Scientist: The target is a pyridoxamine 5'-phosphate oxidase N-terminal domain-containing protein: MPAGHRDTQGWPLSPEIEKFLAADGQGILTTLRPDGTLHSVPVSFTWDSEARLARVMTVGMSKKARNLVQAPGGRVSLCQRDNISSWVTLEGTGTVHDDAERLADGSRRYSERYGKDWLNPPNPVVIEIAVDRVMSRNV

The starting binder is an antibody Fv: VH: QVQLVQSGAEVKKPGASVKVSCKASGYKFTSAIMHWVRQAPGQGLEWMGRIYAIDGFTKYAPRLQDRVTMTRDTSTSTVYMELSSLRSEDTAVYYCARESVLNDEYWGQGTTVTVSS VL: DVVMTQSPLSLPVTLGQPASISCKSSQSLEDDEGYNGLNWFQQRPGQSPRRLIYWGSYRDSGVPDRFSGSGSGTDFTLKISRVEAEDVGVYYCMQRDHFPYTFGQGTRLEIK

The two are predicted to dock like this:
């Protein structure tokens, strides 16, 4: 395969990648089901550059959250693309949290990126992805 | 139990400022958003803005943005709303309202602000 | 700003009978995940408002099951299956999908 397989990024991430992840956009989150098959869905998310953490605000009964609860510390992939040829993929370890402080922090970050407040659905949770690998193209 | 206690009634002259406080208890202060909503006599509700208690991140209604400031003090678990350049149409009951990502919404008892010459 | 239009503005109801309040928004309140940023509030005489319904259809804790919310997009309805004396007050819808957040004009529910 050509040079595209060498798109792994070093730390710190470039300003262009940081800007891409801060702009309006969604990602496709992939988690592993208990039977080993893949589950992929679009999500809104926020990127915390200082903590190297991506956050997905959701509900505890969602399949993406249940997959991670059933396999604690599981690997996840989160890919954001534009409508042309640019993309960034964040890979890491996913954990699920429901404490008030993490949920408030996640909601605040969500509001900053998406311009509205994420509110208390039934059984709210935040998925935290401790990102350890970043890949990108045309960013 | 969650409790929001607002400062007492105020009478002001046009052109003055008012600062209303809302002291929170019964929950982790930083886990919530505080809204400010006002209600003129015999009228409906008007959203003024809101503040995240965790770091003070604010958003204001554009109609009020040049006159309103919301702040919080985490050491006293208190949110403040200050409205400047008061006019007679600012006469209203001012409510703080807590909205948590986990819990039900709660409202303060209201603070009556009267603006008269 | 998103304009929220309630009807009726005055709603006299016989005890034990159903009540229905309409709320229409000038823009869709449905977000990109299918959630509707629409809340319903009750304000009893002399009291602060209280949220009854959030996300268009979810009841807050302690709200009786005779209250229900429905609708999506631009058209929303609050229903009370059997009106009780304690339900007297003014009901407001509020959208929270677009800044600034805005309320409807209110519907005054009274026992006739």

Where do they meet?

Colleague: Mainly along the target's helix from Ala100 to Glu112 and its loop from Gly115 to Pro122. Antibody residues carry H: or L: for heavy or light chain, target residues have no prefix, and numbering is sequential along each chain. All structures and outcomes here are computed, not measured.

Scientist: What does L:p.Tyr101Asn do in CDR-L3?

Colleague: Predicted affinity decreases sharply. The tyrosine rests against Asp117 and hydrogen-bonds to its backbone and side chain. The variant has no reliable pose, but asparagine is probably too short to do the same.

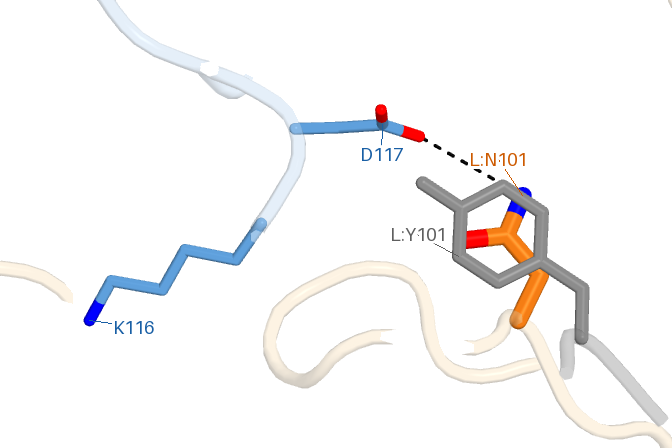
L:p.Tyr101Asn near Lys116 and Asp117, with the old side chain gray, the new one orange and target residues blue. In every panel, a dashed line is a polar contact in that particular model; the description keeps to bonds found in a majority of the models.

Scientist: And H:p.Tyr52Asn in CDR-H2?

Colleague: That variant is far less likely to bind, by the model. Tyrosine lies against Ser107, Arg108, Ser111 and Asp117, hydrogen-bonding to Ser107 and Asp117. No dependable complex emerges with asparagine, plausibly because the ring's broad surface is gone.

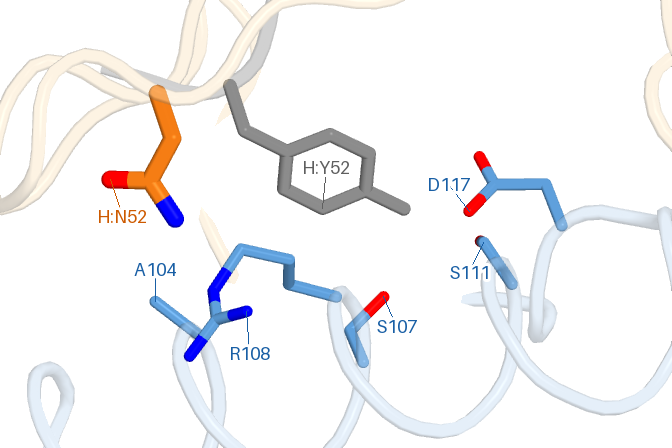
H:p.Tyr52Asn with Ser107, Arg108, Ser111 and Asp117.

Scientist: What about H:p.Ile33Arg in CDR-H1?

Colleague: Predicted affinity decreases. Isoleucine touches Asp117, while arginine's placement is uncertain. That aspartate already pairs with H:Arg50, so another long, positive side chain may crowd the site.

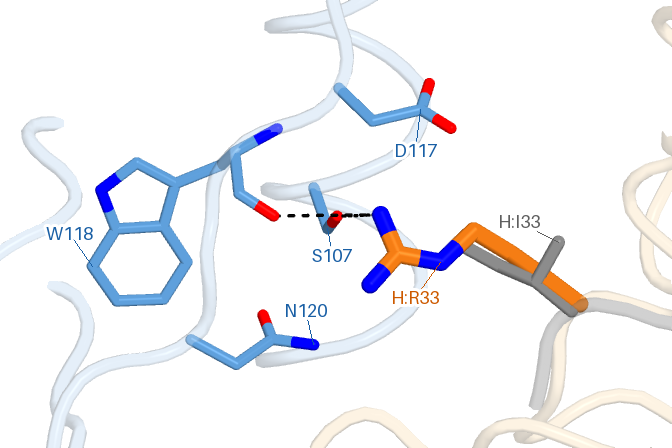
H:p.Ile33Arg with Ser107, Asp117, Trp118 and Asn120.

Scientist: How does H:p.Asp55Trp fare in CDR-H2?

Colleague: It brings a large decrease in predicted affinity. Aspartate forms a salt bridge with Arg108, which bulky, neutral tryptophan cannot supply. That is the likely cause, though the model cannot place this variant convincingly.

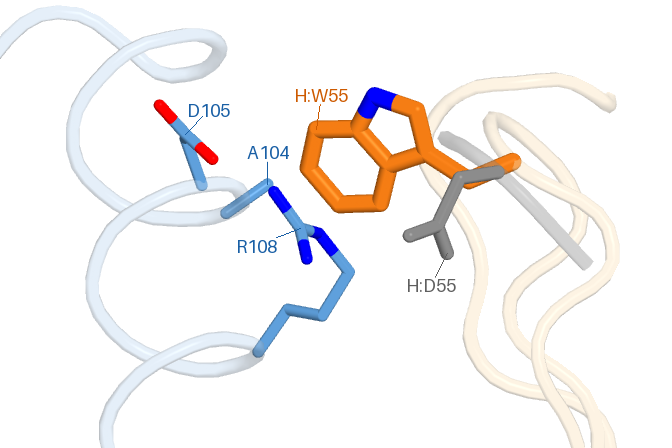
H:p.Asp55Trp with Ala104, Asp105 and Arg108.

Scientist: And next door, H:p.Ile54Tyr?

Colleague: By the model, binding becomes much less likely. Isoleucine fits against Asp105 and Arg108. Tyrosine may be too large there, although there is no trustworthy pose to check.

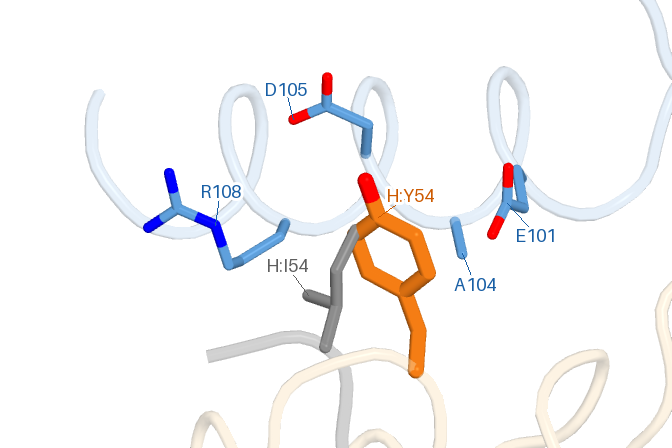
H:p.Ile54Tyr with Glu101, Ala104, Asp105 and Arg108.

Scientist: What happens with H:p.Ser100Asn in CDR-H3?

Colleague: Predicted affinity is about the same. Both residues hydrogen-bond to Asn120 through their own backbone, which may explain the tolerance. L:Trp55 gains contact with Asn120 without evident benefit, and the start remains the best design so far.

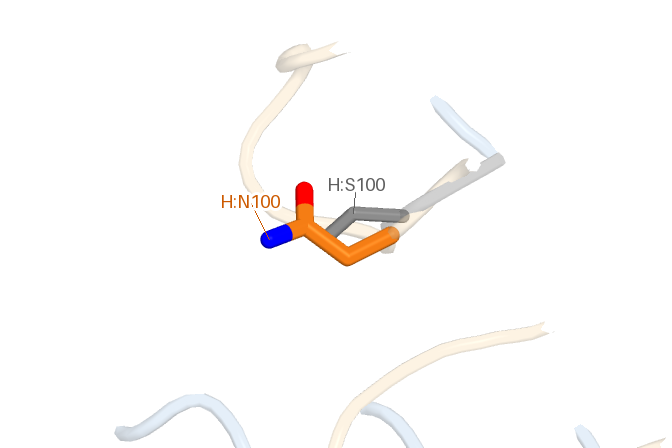
H:p.Ser100Asn, with no target residue close enough to draw.

Scientist: And H:p.Leu102Phe in the same loop?

Colleague: Predicted affinity increases, making this the best design so far. Leucine touches Ala100, whereas phenylalanine also reaches Leu103, suggesting better coverage of a hydrophobic patch. Elsewhere, H:Lys28 settles against Glu101, and hydrogen bonds form from H:Glu99 to Asn120 and from L:Arg96 to the Trp118 backbone.

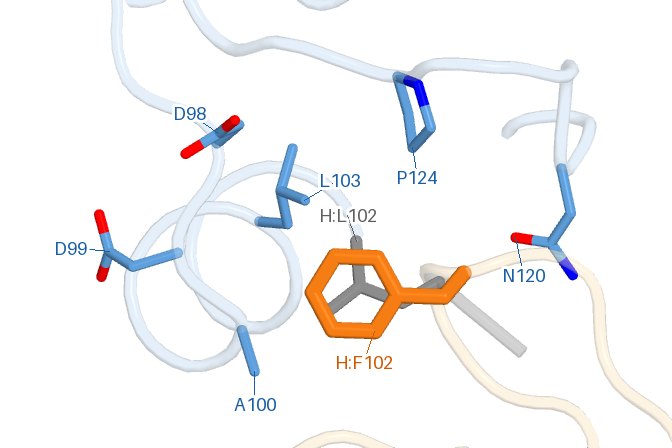
H:p.Leu102Phe with Ala100, Leu103, Asn120 and Pro124.

Scientist: Building on that, what does the adjacent H:p.Asn103Tyr do?

Colleague: It leaves predicted affinity essentially unchanged and is not kept. Asparagine touches Asn120 and hydrogen-bonds to its backbone; tyrosine finds no lasting partner. Other contacts with Asn120, Ala104 and Pro122 disappear, perhaps offset by new packing against Asp117 and Leu119.

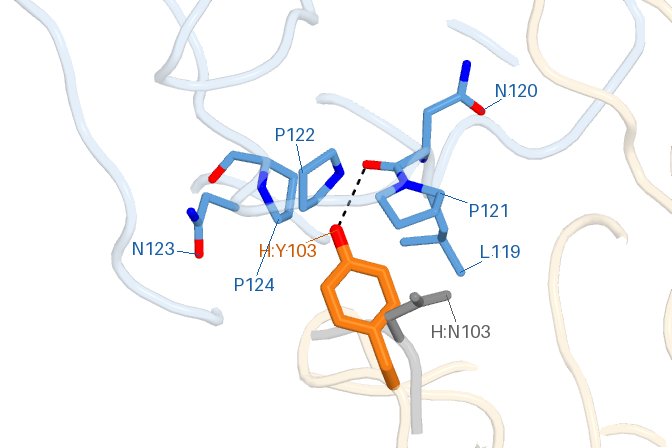
H:p.Asn103Tyr with target residues Leu119 through Pro124.

Scientist: How about L:p.Asn36Phe in CDR-L1?

Colleague: The variant is about as likely to bind, by the model, so asparagine stays. Either side chain only grazes Leu119, so the ring seems to add little. H:Lys28 loses its packing against Glu101 and L:Asp97 its salt bridge to Lys116, at no apparent cost.

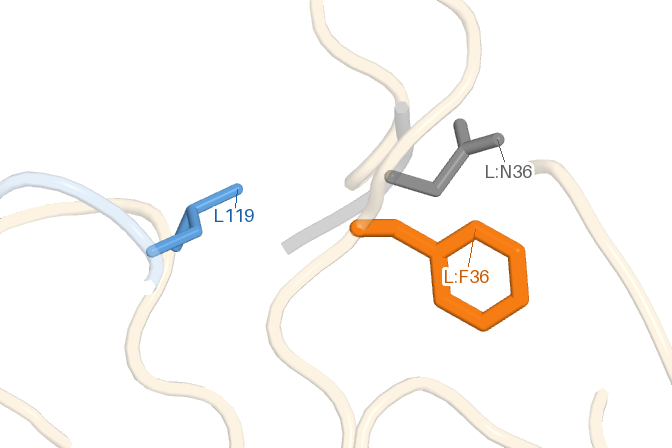
L:p.Asn36Phe beside Leu119.

Scientist: What follows from H:p.Phe57Thr in CDR-H2?

Colleague: Predicted affinity decreases. Phenylalanine spans Arg108, Ser111 and Glu112, but the smaller threonine misses Ser111. A new hydrogen bond from H:Thr30 to Glu101 apparently cannot make up for covering less of the helix.

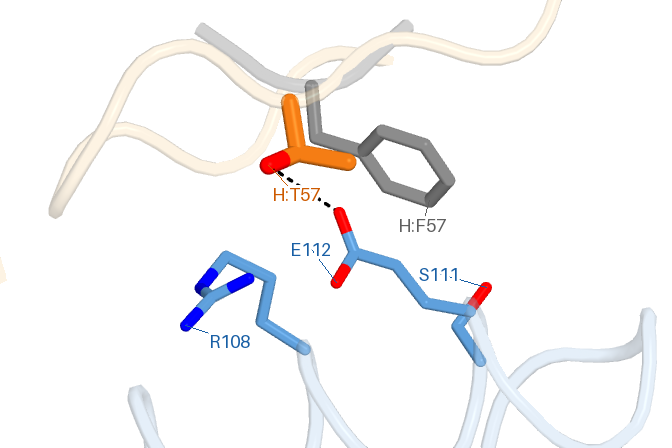
H:p.Phe57Thr with Arg108, Ser111 and Glu112.

Scientist: And the framework replacement L:p.Tyr54Ile?

Colleague: This variant is more likely to bind, by the model, and becomes the best design so far. Tyrosine only brushes Asn120 and Pro122, and isoleucine has no persistent target contact. H:Glu99 loses its hydrogen bond to Asn120, L:Trp55 its contact with Leu119, and L:Asp97 its salt bridge to Lys116. These contacts do not explain the gain.

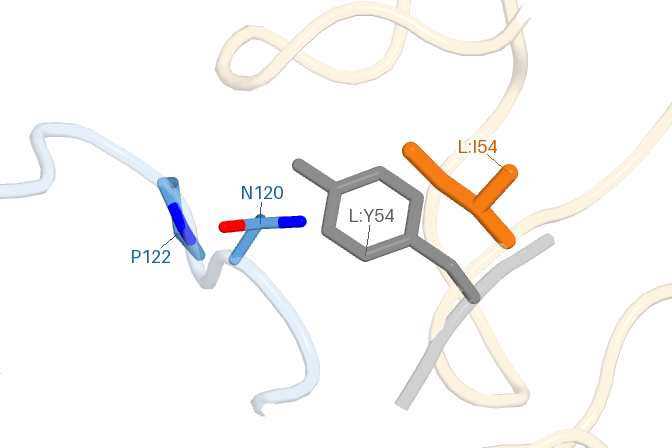
L:p.Tyr54Ile with Asn120 and Pro122.

Scientist: Back in CDR-H2, what does H:p.Tyr52Phe do?

Colleague: Predicted affinity increases, and the replacement is carried forward. The ring still lies against Ser107, Arg108 and Ser111 but gives up its contact and hydrogen bond with Asp117, suggesting the hydroxyl is dispensable. H:Arg50 loses its hydrogen bond to Ser111. Meanwhile, H:Glu99 regains its bond to Asn120, and H:Asn103 touches Asn120 and bonds to the Leu119 backbone, which may contribute to the gain.

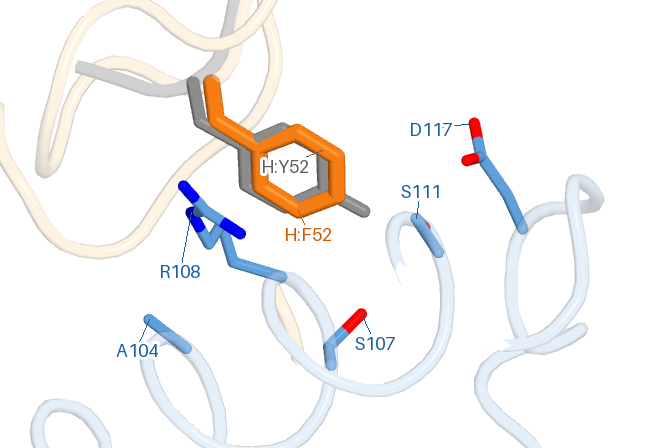
H:p.Tyr52Phe with Ser107, Arg108, Ser111 and Asp117.

Scientist: And H:p.Phe52Leu at that same position?

Colleague: Predicted affinity decreases steeply, so phenylalanine stays. Leucine yields no credible pose. Taken with the asparagine variant, this suggests that the surface at Ser107, Arg108 and Ser111 needs a flat aromatic ring, and hydrophobicity alone is insufficient.

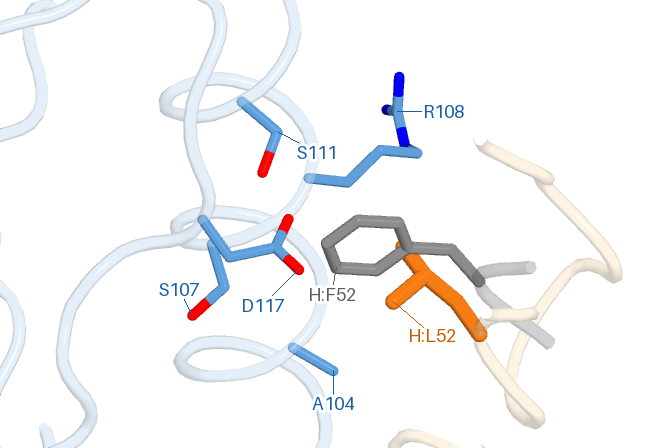
H:p.Phe52Leu with Ser107, Arg108, Ser111 and Asp117.

Scientist: What about H:p.Asp55Tyr in that loop?

Colleague: The model makes it far less likely to bind. Its placement is unresolved, but tyrosine, like tryptophan, removes the charge that pairs with Arg108. Both also add bulk, so the effects of charge and size cannot be separated.

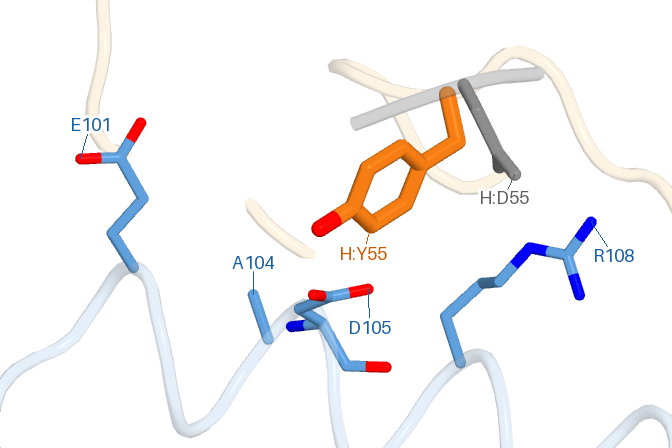
H:p.Asp55Tyr laid onto the earlier design's pose, with Glu101, Ala104, Asp105 and Arg108.

Scientist: How does H:p.Ser31Thr fare in CDR-H1?

Colleague: It increases predicted affinity and is kept. Serine only skims Ala100 and Ala104, while threonine sits against Ala100 and Glu101. Its extra methyl group probably fills a small gap at the start of the helix.

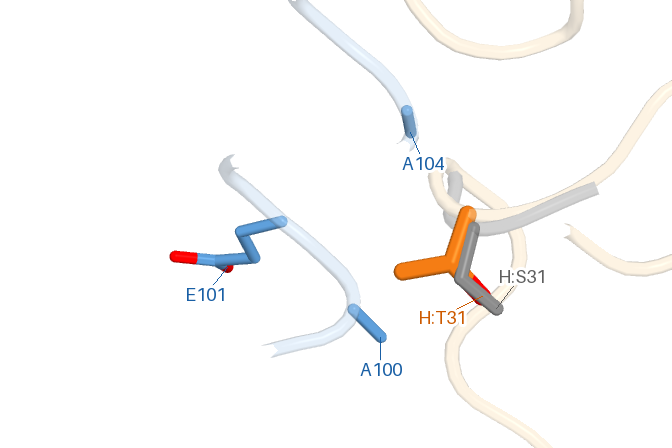
H:p.Ser31Thr with Ala100, Glu101 and Ala104.

Scientist: Which design is best overall?

Colleague: The one combining H:p.Leu102Phe, L:p.Tyr54Ile, H:p.Tyr52Phe and H:p.Ser31Thr, with predicted affinity far above that of the start: VH: QVQLVQSGAEVKKPGASVKVSCKASGYKFTTAIMHWVRQAPGQGLEWMGRIFAIDGFTKYAPRLQDRVTMTRDTSTSTVYMELSSLRSEDTAVYYCARESVFNDEYWGQGTTVTVSS VL: DVVMTQSPLSLPVTLGQPASISCKSSQSLEDDEGYNGLNWFQQRPGQSPRRLIIWGSYRDSGVPDRFSGSGSGTDFTLKISRVEAEDVGVYYCMQRDHFPYTFGQGTRLEIK

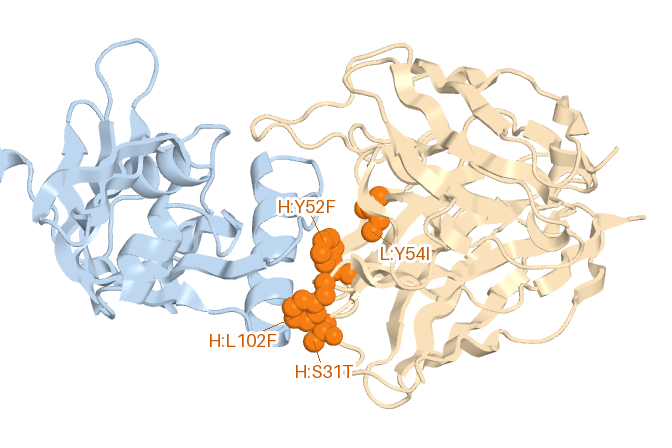
The whole final complex, with the target pale blue, the binder pale orange and side chains that differ from the start as orange spheres.

Scientist: So what does this target want from a binder?

Colleague: Along the helix, the predictions favor aromatic rings at H:Phe52 and H:Phe57, a branched hydrophobic side chain at H:Ile54, and a small acidic one at H:Asp55, all gathered around Arg108. Near Ala100, they favor the slightly fuller side chains of H:Thr31 and H:Phe102.

On the target's loop, they favor keeping L:Tyr101 hydrogen-bonded to Asp117. The salt bridges from H:Arg50 to Asp117 and from L:Asp97 to Lys116 also appear in the final model, though no replacement tests them directly. In the framework, L:Ile54 is preferred to tyrosine for reasons that remain unclear.

The predictions argue against replacing the rings at H:52, H:57 or L:101 with smaller side chains, putting large aromatics at H:54 or H:55, or placing arginine at H:33. Rings that find little target surface, as at H:103 and L:36, bring no predicted benefit.